# Interface variants of an antibody Fv against a DUF1330 domain-containing protein

The starting design is an antibody Fv that sits against a mostly helical surface of a DUF1330 domain-containing protein. All structures and outcomes described here are computed predictions, and none has been checked by experiment.

Target: MCYNSEQCSSPSADQFPGKEETDMSAYLITDVEITDESLYAQFREQVTPVIESHGGRFVARGGEIEVNEGAWAPKRIAIMEFDSMERIRSFLASPEFKALNDIRTRSSNINIVLVDGV

Starting design: VH: EVQLVESGGGLVQPGRSLRLSCTASGFTFSDAGMSWVRQAPGKGLEWVAEIVKFDKKIHTEYAESVKGRFTISRDDSKSIVYLQMNSLRTEDTALYYCTRVLIEEREGRPGYSFLMDVWGKGTTVTVSS VL: DIQMTQSPSSVSASVGDRVTITCRASQSVNSYLNWYQQKPGKAPKLLIYAANRLQSGVPSRFSGSGSGTDFTLTISSLQPEDFASYFCQQQNSYPYTFGGGTKVEME

Structure prediction before any mutation:
Amino acid sequence: MCYNSEQCSSPSADQFPGKEETDMSAYLITDVEITDESLYAQFREQVTPVIESHGGRFVARGGEIEVNEGAWAPKRIAIMEFDSMERIRSFLASPEFKALNDIRTRSSNINIVLVDGV
Amino acid sequence: EVQLVESGGGLVQPGRSLRLSCTASGFTFSDAGMSWVRQAPGKGLEWVAEIVKFDKKIHTEYAESVKGRFTISRDDSKSIVYLQMNSLRTEDTALYYCTRVLIEEREGRPGYSFLMDVWGKGTTVTVSS
Amino acid sequence: DIQMTQSPSSVSASVGDRVTITCRASQSVNSYLNWYQQKPGKAPKLLIYAANRLQSGVPSRFSGSGSGTDFTLTISSLQPEDFASYFCQQQNSYPYTFGGGTKVEME
Repeated sequence: MCYNSEQCSSPSADQFPGKEETDMSAYLITDVEITDESLYAQFREQVTPVIESHGGRFVARGGEIEVNEGAWAPKRIAIMEFDSMERIRSFLASPEFKALNDIRTRSSNINIVLVDGV
Repeated sequence: EVQLVESGGGLVQPGRSLRLSCTASGFTFSDAGMSWVRQAPGKGLEWVAEIVKFDKKIHTEYAESVKGRFTISRDDSKSIVYLQMNSLRTEDTALYYCTRVLIEEREGRPGYSFLMDVWGKGTTVTVSS
Repeated sequence: DIQMTQSPSSVSASVGDRVTITCRASQSVNSYLNWYQQKPGKAPKLLIYAANRLQSGVPSRFSGSGSGTDFTLTISSLQPEDFASYFCQQQNSYPYTFGGGTKVEME
């Protein structure tokens, strides 16, 4: 029997803000130096559905870069939004992504950063 | 006691088929991945195939040398993993090990660990005319 | 495919020696590098995973280091039961690939 309306009516309501959980996204950011254009294009085509099936959404993908300050000289930036850091870790750990790592590393040098959102 | 026991090896002619079995005990088989690794006489280790559960899906992967000829499968009700080997070639001659694969997600770090932490004693496949 | 090159192919050592084995990958494998021990007539045994994580039950004299393409397995003080062959394996990419092995034998 439920004696407490807080237990019955809101076990996780206070802990799961509505739209804010999706707005508290996490980001997978890559800086890619392409070393084999043709092979990288194949990787890009194959990895896109894997990213999307794991809930990834492109925020930026190879757009024009303007370096405003500093020594960092990125080549090609992609920014992908996921619902959480755990979703990004799951994507990176997946057999589907692992199956594409060989073509990825043969076609590019990639720096990868994961960052929690606000 | 975790145990993996392979069976089904033997001497076969090129072009023929064999099915290897690996019977598992001592752990919750349905939660674990499984893999096959082979070792030719006097040679090193070669990964052959993997079947893992990840994100509620079954994934299978194969070494290029066996893709299209070998099929890995599992029967969770019997705690058995199989390797169906078709169109066998002399270069498939080896001791075939069954291994358990544990997948450990790392908190606070990107990536994962696939641990081939338990190995059977192997079953010998000889492909010769 | 990622080629894994181990060196040396063999090493002669005495009990108490520090033994170092190296493994080089043809492409970056990040930290997805495992080490195995194999004694004659036996299956391989996992020692190290994720480049530097010691498997449960493995003595602390074993350690791993490295990332990217260059990795090292170190046995700080060789014991009689450590005479065996050692293999590295990358799991960054399918197909997984093993090094050719290093045989550690009694001098």

Numbering is sequential along each chain. In CDR-H2, heavy-chain F54 lies against target S90, A93, S94 and P95, and heavy-chain H59 against target P95 and E96. In CDR-H3, heavy-chain Y112 and F114 meet target A93 and K98, respectively. Light-chain N92, S93, Y94 and Y96 of CDR-L3 follow the target helix from P95 to D102, while light-chain Q27 reaches target D102, T105 and R106.

Each mutant is made from, and compared with, the reference: the best design so far.

## 1. Heavy-chain P110V

Heavy-chain P110, in CDR-H3, only grazes target R89 and L114. When P110V is modeled, the complex is greatly stabilized, and this mutant becomes the reference. The valine makes no lasting target contact, while light-chain D1 loses both a backbone hydrogen bond and a like-charge approach to target D102. These contacts do not readily explain the gain; removing proline may let the loop settle more favorably.

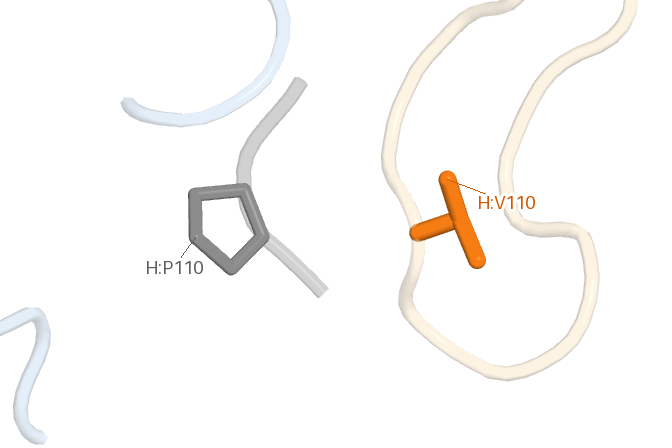
Heavy-chain P110V, with the old side chain in gray and the new in orange; target residues, blue in close-ups, are too distant to appear here. Throughout, dashed lines are the polar contacts of just the one model drawn; the text goes by what most predictions agree on, which may be fewer bonds.

## 2. Light-chain N92Y

Light-chain N92 hydrogen-bonds through its backbone to target N101. When it comes to N92Y, predicted binding stays about where it was, and the reference is kept. Tyrosine preserves that bond, rests against target N101 and hydrogen-bonds to target R104. The added contacts bring no evident benefit, perhaps partly because light-chain D1 again approaches the like-charged target D102.

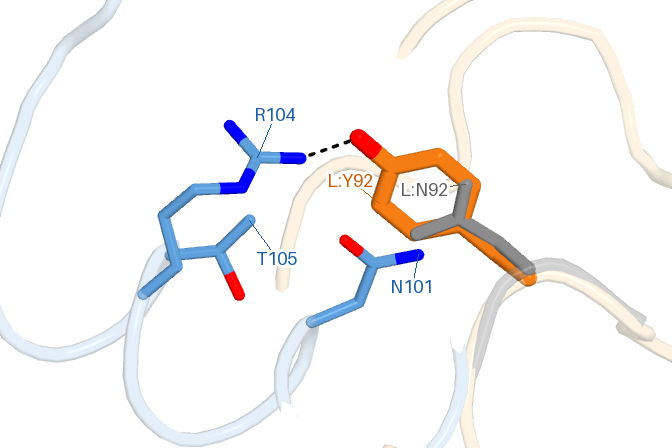
Light-chain N92Y with target N101, R104 and T105.

## 3. Heavy-chain F114V and light-chain N92Q

In the reference, heavy-chain F114 lies against target P95 and K98, and the light-chain N92 backbone bonds to target N101. For F114V with N92Q, predicted binding deteriorates sharply relative to the reference. No reliable bound arrangement emerges, and neither replacement is kept. Loss of the aromatic ring is a plausible cause, but the two effects cannot be separated.

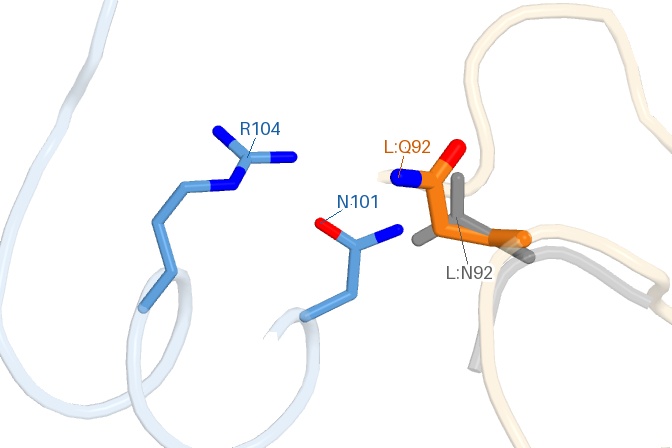
Light-chain N92Q, placed on the reference pose, with target N101 and R104.

## 4. Heavy-chain F54N

Heavy-chain F54 covers target S90, A93, S94 and P95, where one helix turns into the next. With F54N in place, the binder is predicted to fall far short of the reference, which stands. The Fv can no longer be placed with confidence. A small, polar amide probably cannot replace a ring lying over alanine and proline.

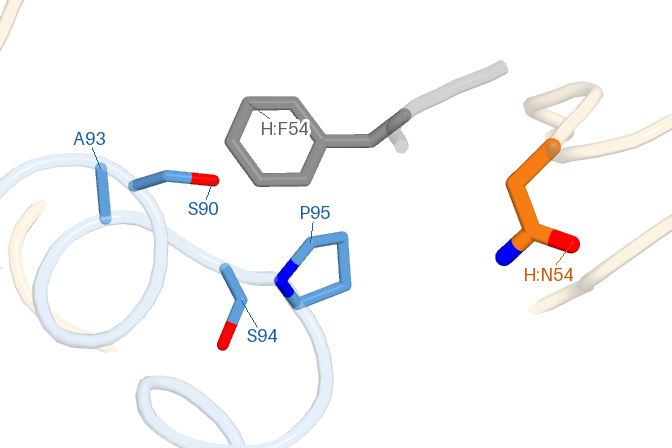
Heavy-chain F54N, placed on the reference pose, with target S90, A93, S94 and P95.

## 5. Heavy-chain F54M

Methionine replaces the same ring over target S90 and A93 to P95. When F54M is modeled, the complex is strongly destabilized, and the replacement is dropped. The binding geometry is uncertain. Since methionine is nonpolar, hydrophobicity alone seems insufficient, and the patch may need a flat, rigid partner.

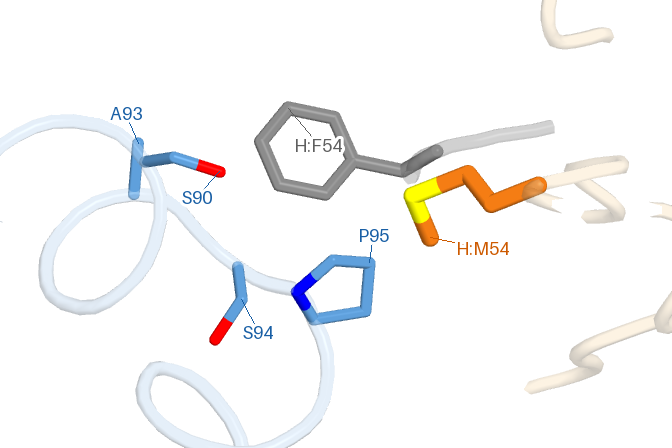
Heavy-chain F54M, overlaid on the reference pose, beside target S90, A93, S94 and P95.

## 6. Light-chain Y94R

Light-chain Y94 nestles against target P95, K98 and A99 and shares a backbone-to-backbone hydrogen bond with that lysine. As for Y94R, predicted binding gets much worse, so the tyrosine stays. The mutant has no dependable pose. Arginine likely sacrifices ring packing while bringing a positive charge near target K98.

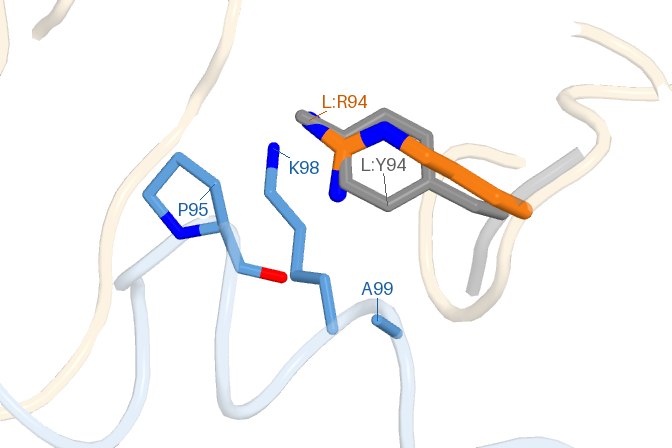
Light-chain Y94R, placed on the reference pose, with target P95, K98 and A99.

## 7. Heavy-chain F54S

Serine replaces the heavy-chain phenylalanine that spans target S90, A93, S94 and P95. For F54S, computed binding deteriorates steeply, leaving the reference unchanged. No trustworthy complex is obtained. Serine is presumably too short to cover the patch, even though its hydroxyl could in principle pair with the target's serines.

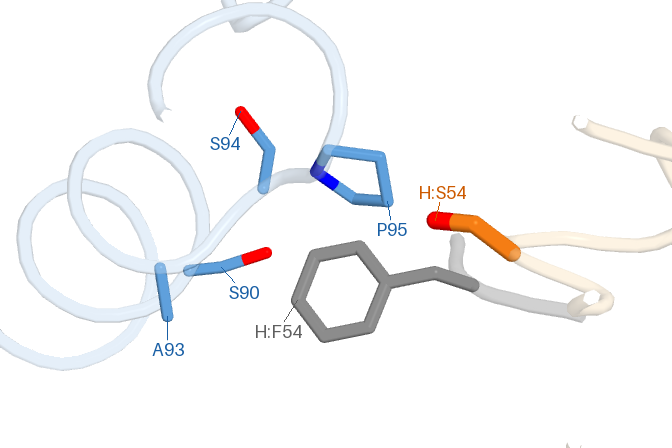
Heavy-chain F54S, set on the reference pose, near target S90, A93, S94 and P95.

## 8. Light-chain Y94N

Asparagine replaces the light-chain tyrosine lying on target P95, K98 and A99. With Y94N in place, the binder is predicted to underperform the reference by a wide margin, and the replacement is discarded. Its position on the target is unresolved. Because a neutral residue also does poorly here, loss of the ring is a likelier shared cause than charge.

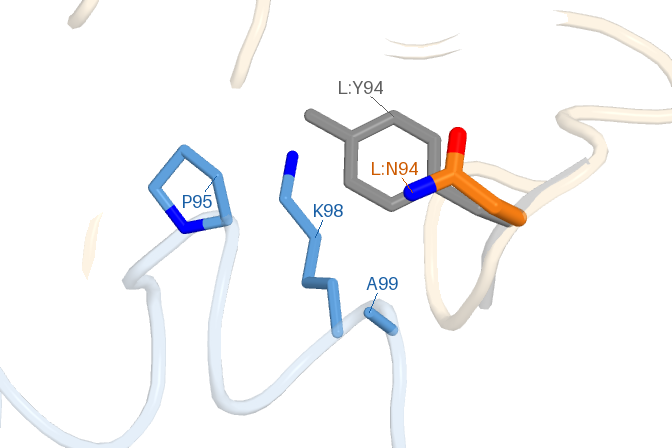
Light-chain Y94N, overlaid on the reference pose, beside target P95, K98 and A99.

## 9. Heavy-chain Y112F

Heavy-chain Y112 contacts target R89, S90 and A93 in the reference. When Y112F is modeled, the complex is destabilized, and tyrosine is retained. The pose shifts, phenylalanine finds no steady contact, and heavy-chain K57 loses a salt bridge to target E96. New contacts elsewhere, including heavy-chain V110 on target L92, apparently do not compensate. The hydroxyl may help seat the ring on this partly polar surface.

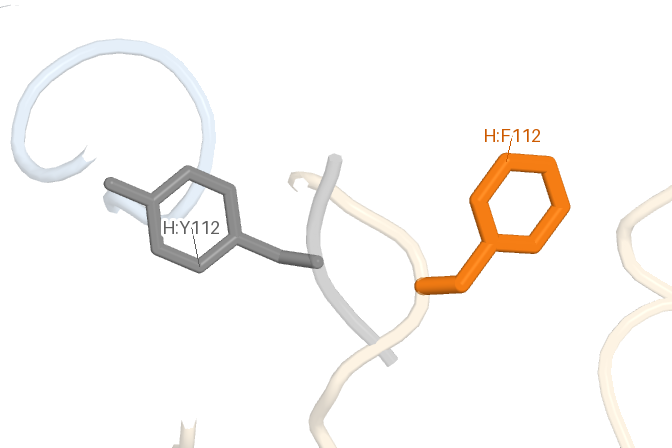
Heavy-chain Y112F, with the reference laid onto the mutant pose and no target residue near enough to draw.

## 10. Heavy-chain R109N

Heavy-chain R109, in CDR-H3, just brushes target R89. In the case of R109N, predicted binding gets far worse, and the reference stands. Asparagine holds no steady contact and the Fv shifts. Heavy-chain E105 gains a salt bridge to target R89, but heavy-chain F114 and light-chain Y94 both leave target P95. Arginine's own contacts do not explain the loss; it may support the loop's shape.

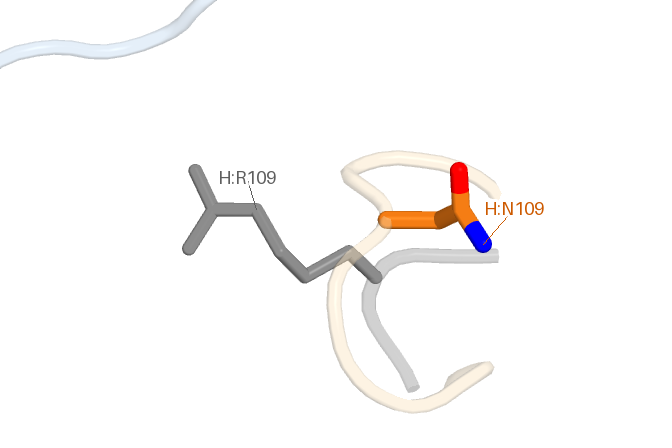
Heavy-chain R109N, with the reference laid onto the mutant pose and no target residue within drawing range.

## 11. Heavy-chain F54W and G111A

Heavy-chain F54 covers target S90 and A93 to P95, while heavy-chain G111 scarcely reaches target R89. For F54W with G111A, predicted binding improves, and both enter the reference. Tryptophan keeps the packing and adds hydrogen bonds to the backbone and side chain of target S90, and alanine settles against target R89. The salt bridge from heavy-chain K57 to target E96 is lost. An aromatic ring with a hydrogen-bond donor and an added methyl group could each help, so neither can be credited alone.

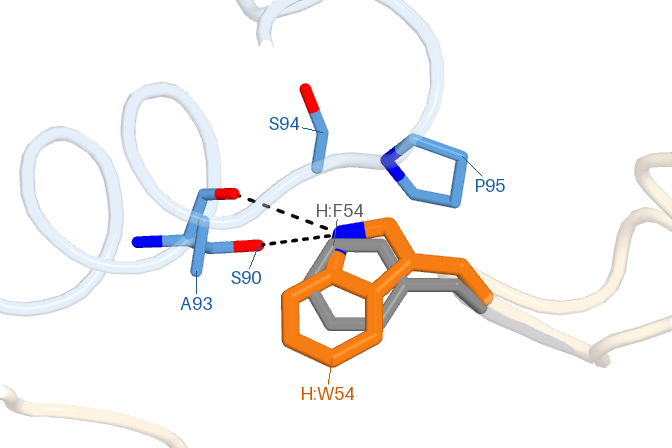
Heavy-chain F54W with target S90, A93, S94 and P95.

## 12. Light-chain N92D

Light-chain N92 still bonds through its backbone to target N101. With N92D in place, the binder is predicted to underperform the reference, which is kept. That bond survives, but light-chain Q27 leaves target R106, and light-chain S93 loses a hydrogen bond to the target D102 backbone. Another negative charge may be unwelcome in the vicinity of target D102.

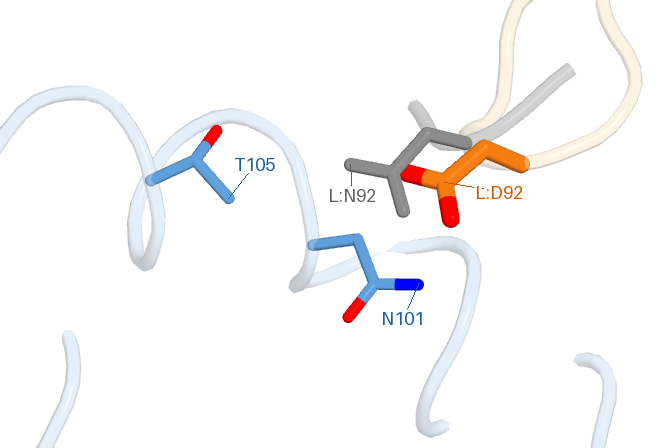
Light-chain N92D with target N101 and T105.

## 13. Light-chain Y96R

Light-chain Y96 hydrogen-bonds to target K98. When Y96R is modeled, the complex is severely destabilized, and the replacement is not kept. No convincing binding mode is found. Arginine's side chain cannot accept a hydrogen bond from lysine and probably repels it as well.

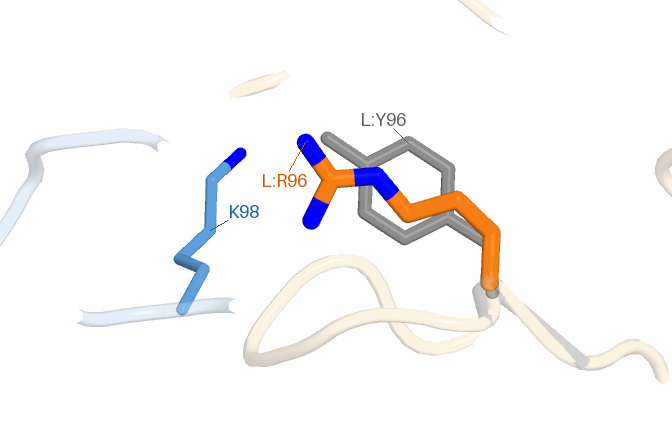
Light-chain Y96R, placed on the reference pose, with target K98.

## 14. Light-chain N92S

Serine replaces light-chain N92, whose backbone engages target N101. When it comes to N92S, predicted binding gets better, and this mutant becomes the reference. The backbone bond persists, and light-chain Q27 gains a hydrogen bond to the target D102 backbone. A small, uncharged side chain may let neighboring residues fit more closely.

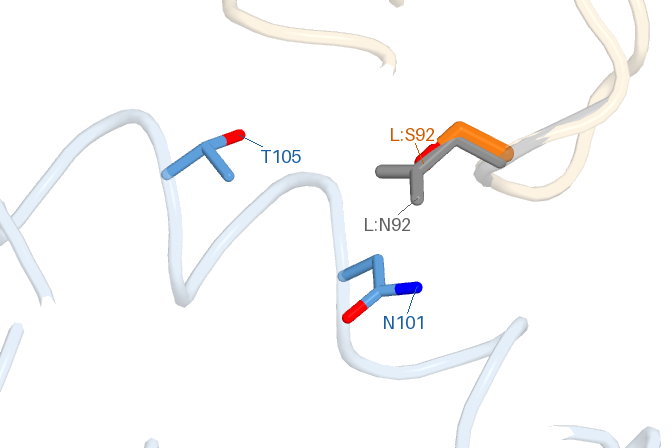
Light-chain N92S with target N101 and T105.

## 15. Light-chain Y96Q

Glutamine replaces light-chain Y96, the hydrogen-bond partner of target K98. For Y96Q, predicted binding deteriorates greatly relative to the reference, so tyrosine remains. Glutamine makes no steady contact, light-chain Q27 loses its packing against target R106, and light-chain S93 its packing against target N101. Together with Y96R, this suggests that polarity is not enough and that the ring positions the hydroxyl for the lysine.

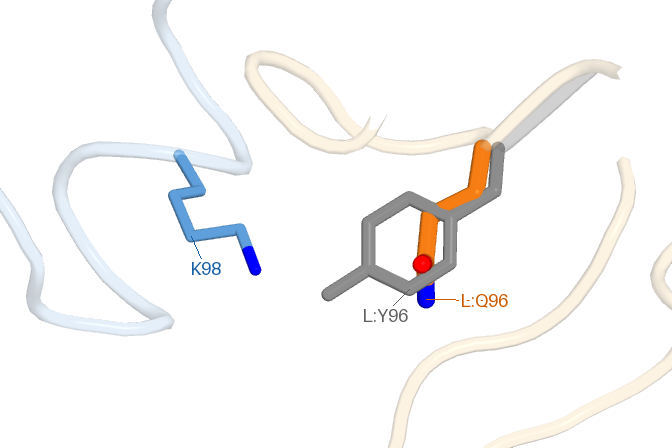
Light-chain Y96Q with target K98.

## The final design and what the target favors

The best design carries heavy-chain F54W, P110V and G111A with light-chain N92S. It is predicted to bind far better than the starting design, with a confidently modeled interface.

Final design: VH: EVQLVESGGGLVQPGRSLRLSCTASGFTFSDAGMSWVRQAPGKGLEWVAEIVKWDKKIHTEYAESVKGRFTISRDDSKSIVYLQMNSLRTEDTALYYCTRVLIEEREGRVAYSFLMDVWGKGTTVTVSS VL: DIQMTQSPSSVSASVGDRVTITCRASQSVNSYLNWYQQKPGKAPKLLIYAANRLQSGVPSRFSGSGSGTDFTLTISSLQPEDFASYFCQQQSSYPYTFGGGTKVEME

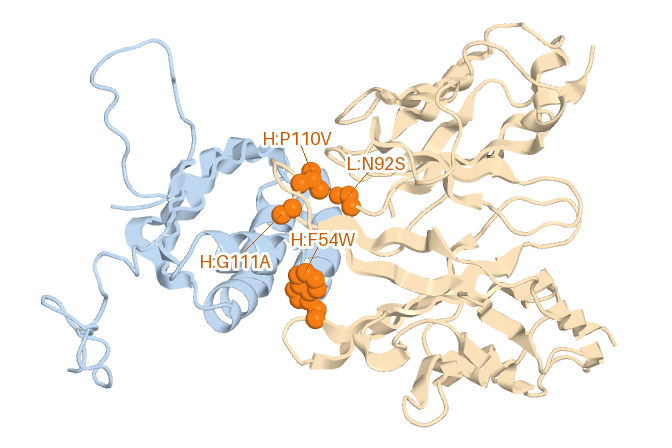
The whole final complex, with the target in pale blue, the binder in pale orange and side chains that differ from the start as orange spheres.

The predictions favor aromatic residues gathered around target A93, P95 and K98. Heavy-chain position 54 calls for a broad ring, with tryptophan favored when paired with heavy-chain A111. Tyrosine is preferred at light-chain 94 for packing, at light-chain 96 for bonding to target K98, and at heavy-chain 112, which hydrogen-bonds to target E86 in the final model. Heavy-chain F114 probably contributes too, although it is never replaced alone.

Around this core, the models favor small, neutral serine at light-chain 92, and arginine and valine at heavy-chain 109 and 110 despite their scant target contact. They argue against trading the central rings for small or flexible side chains, placing positive charge beside target K98, and adding negative charge at light-chain 92.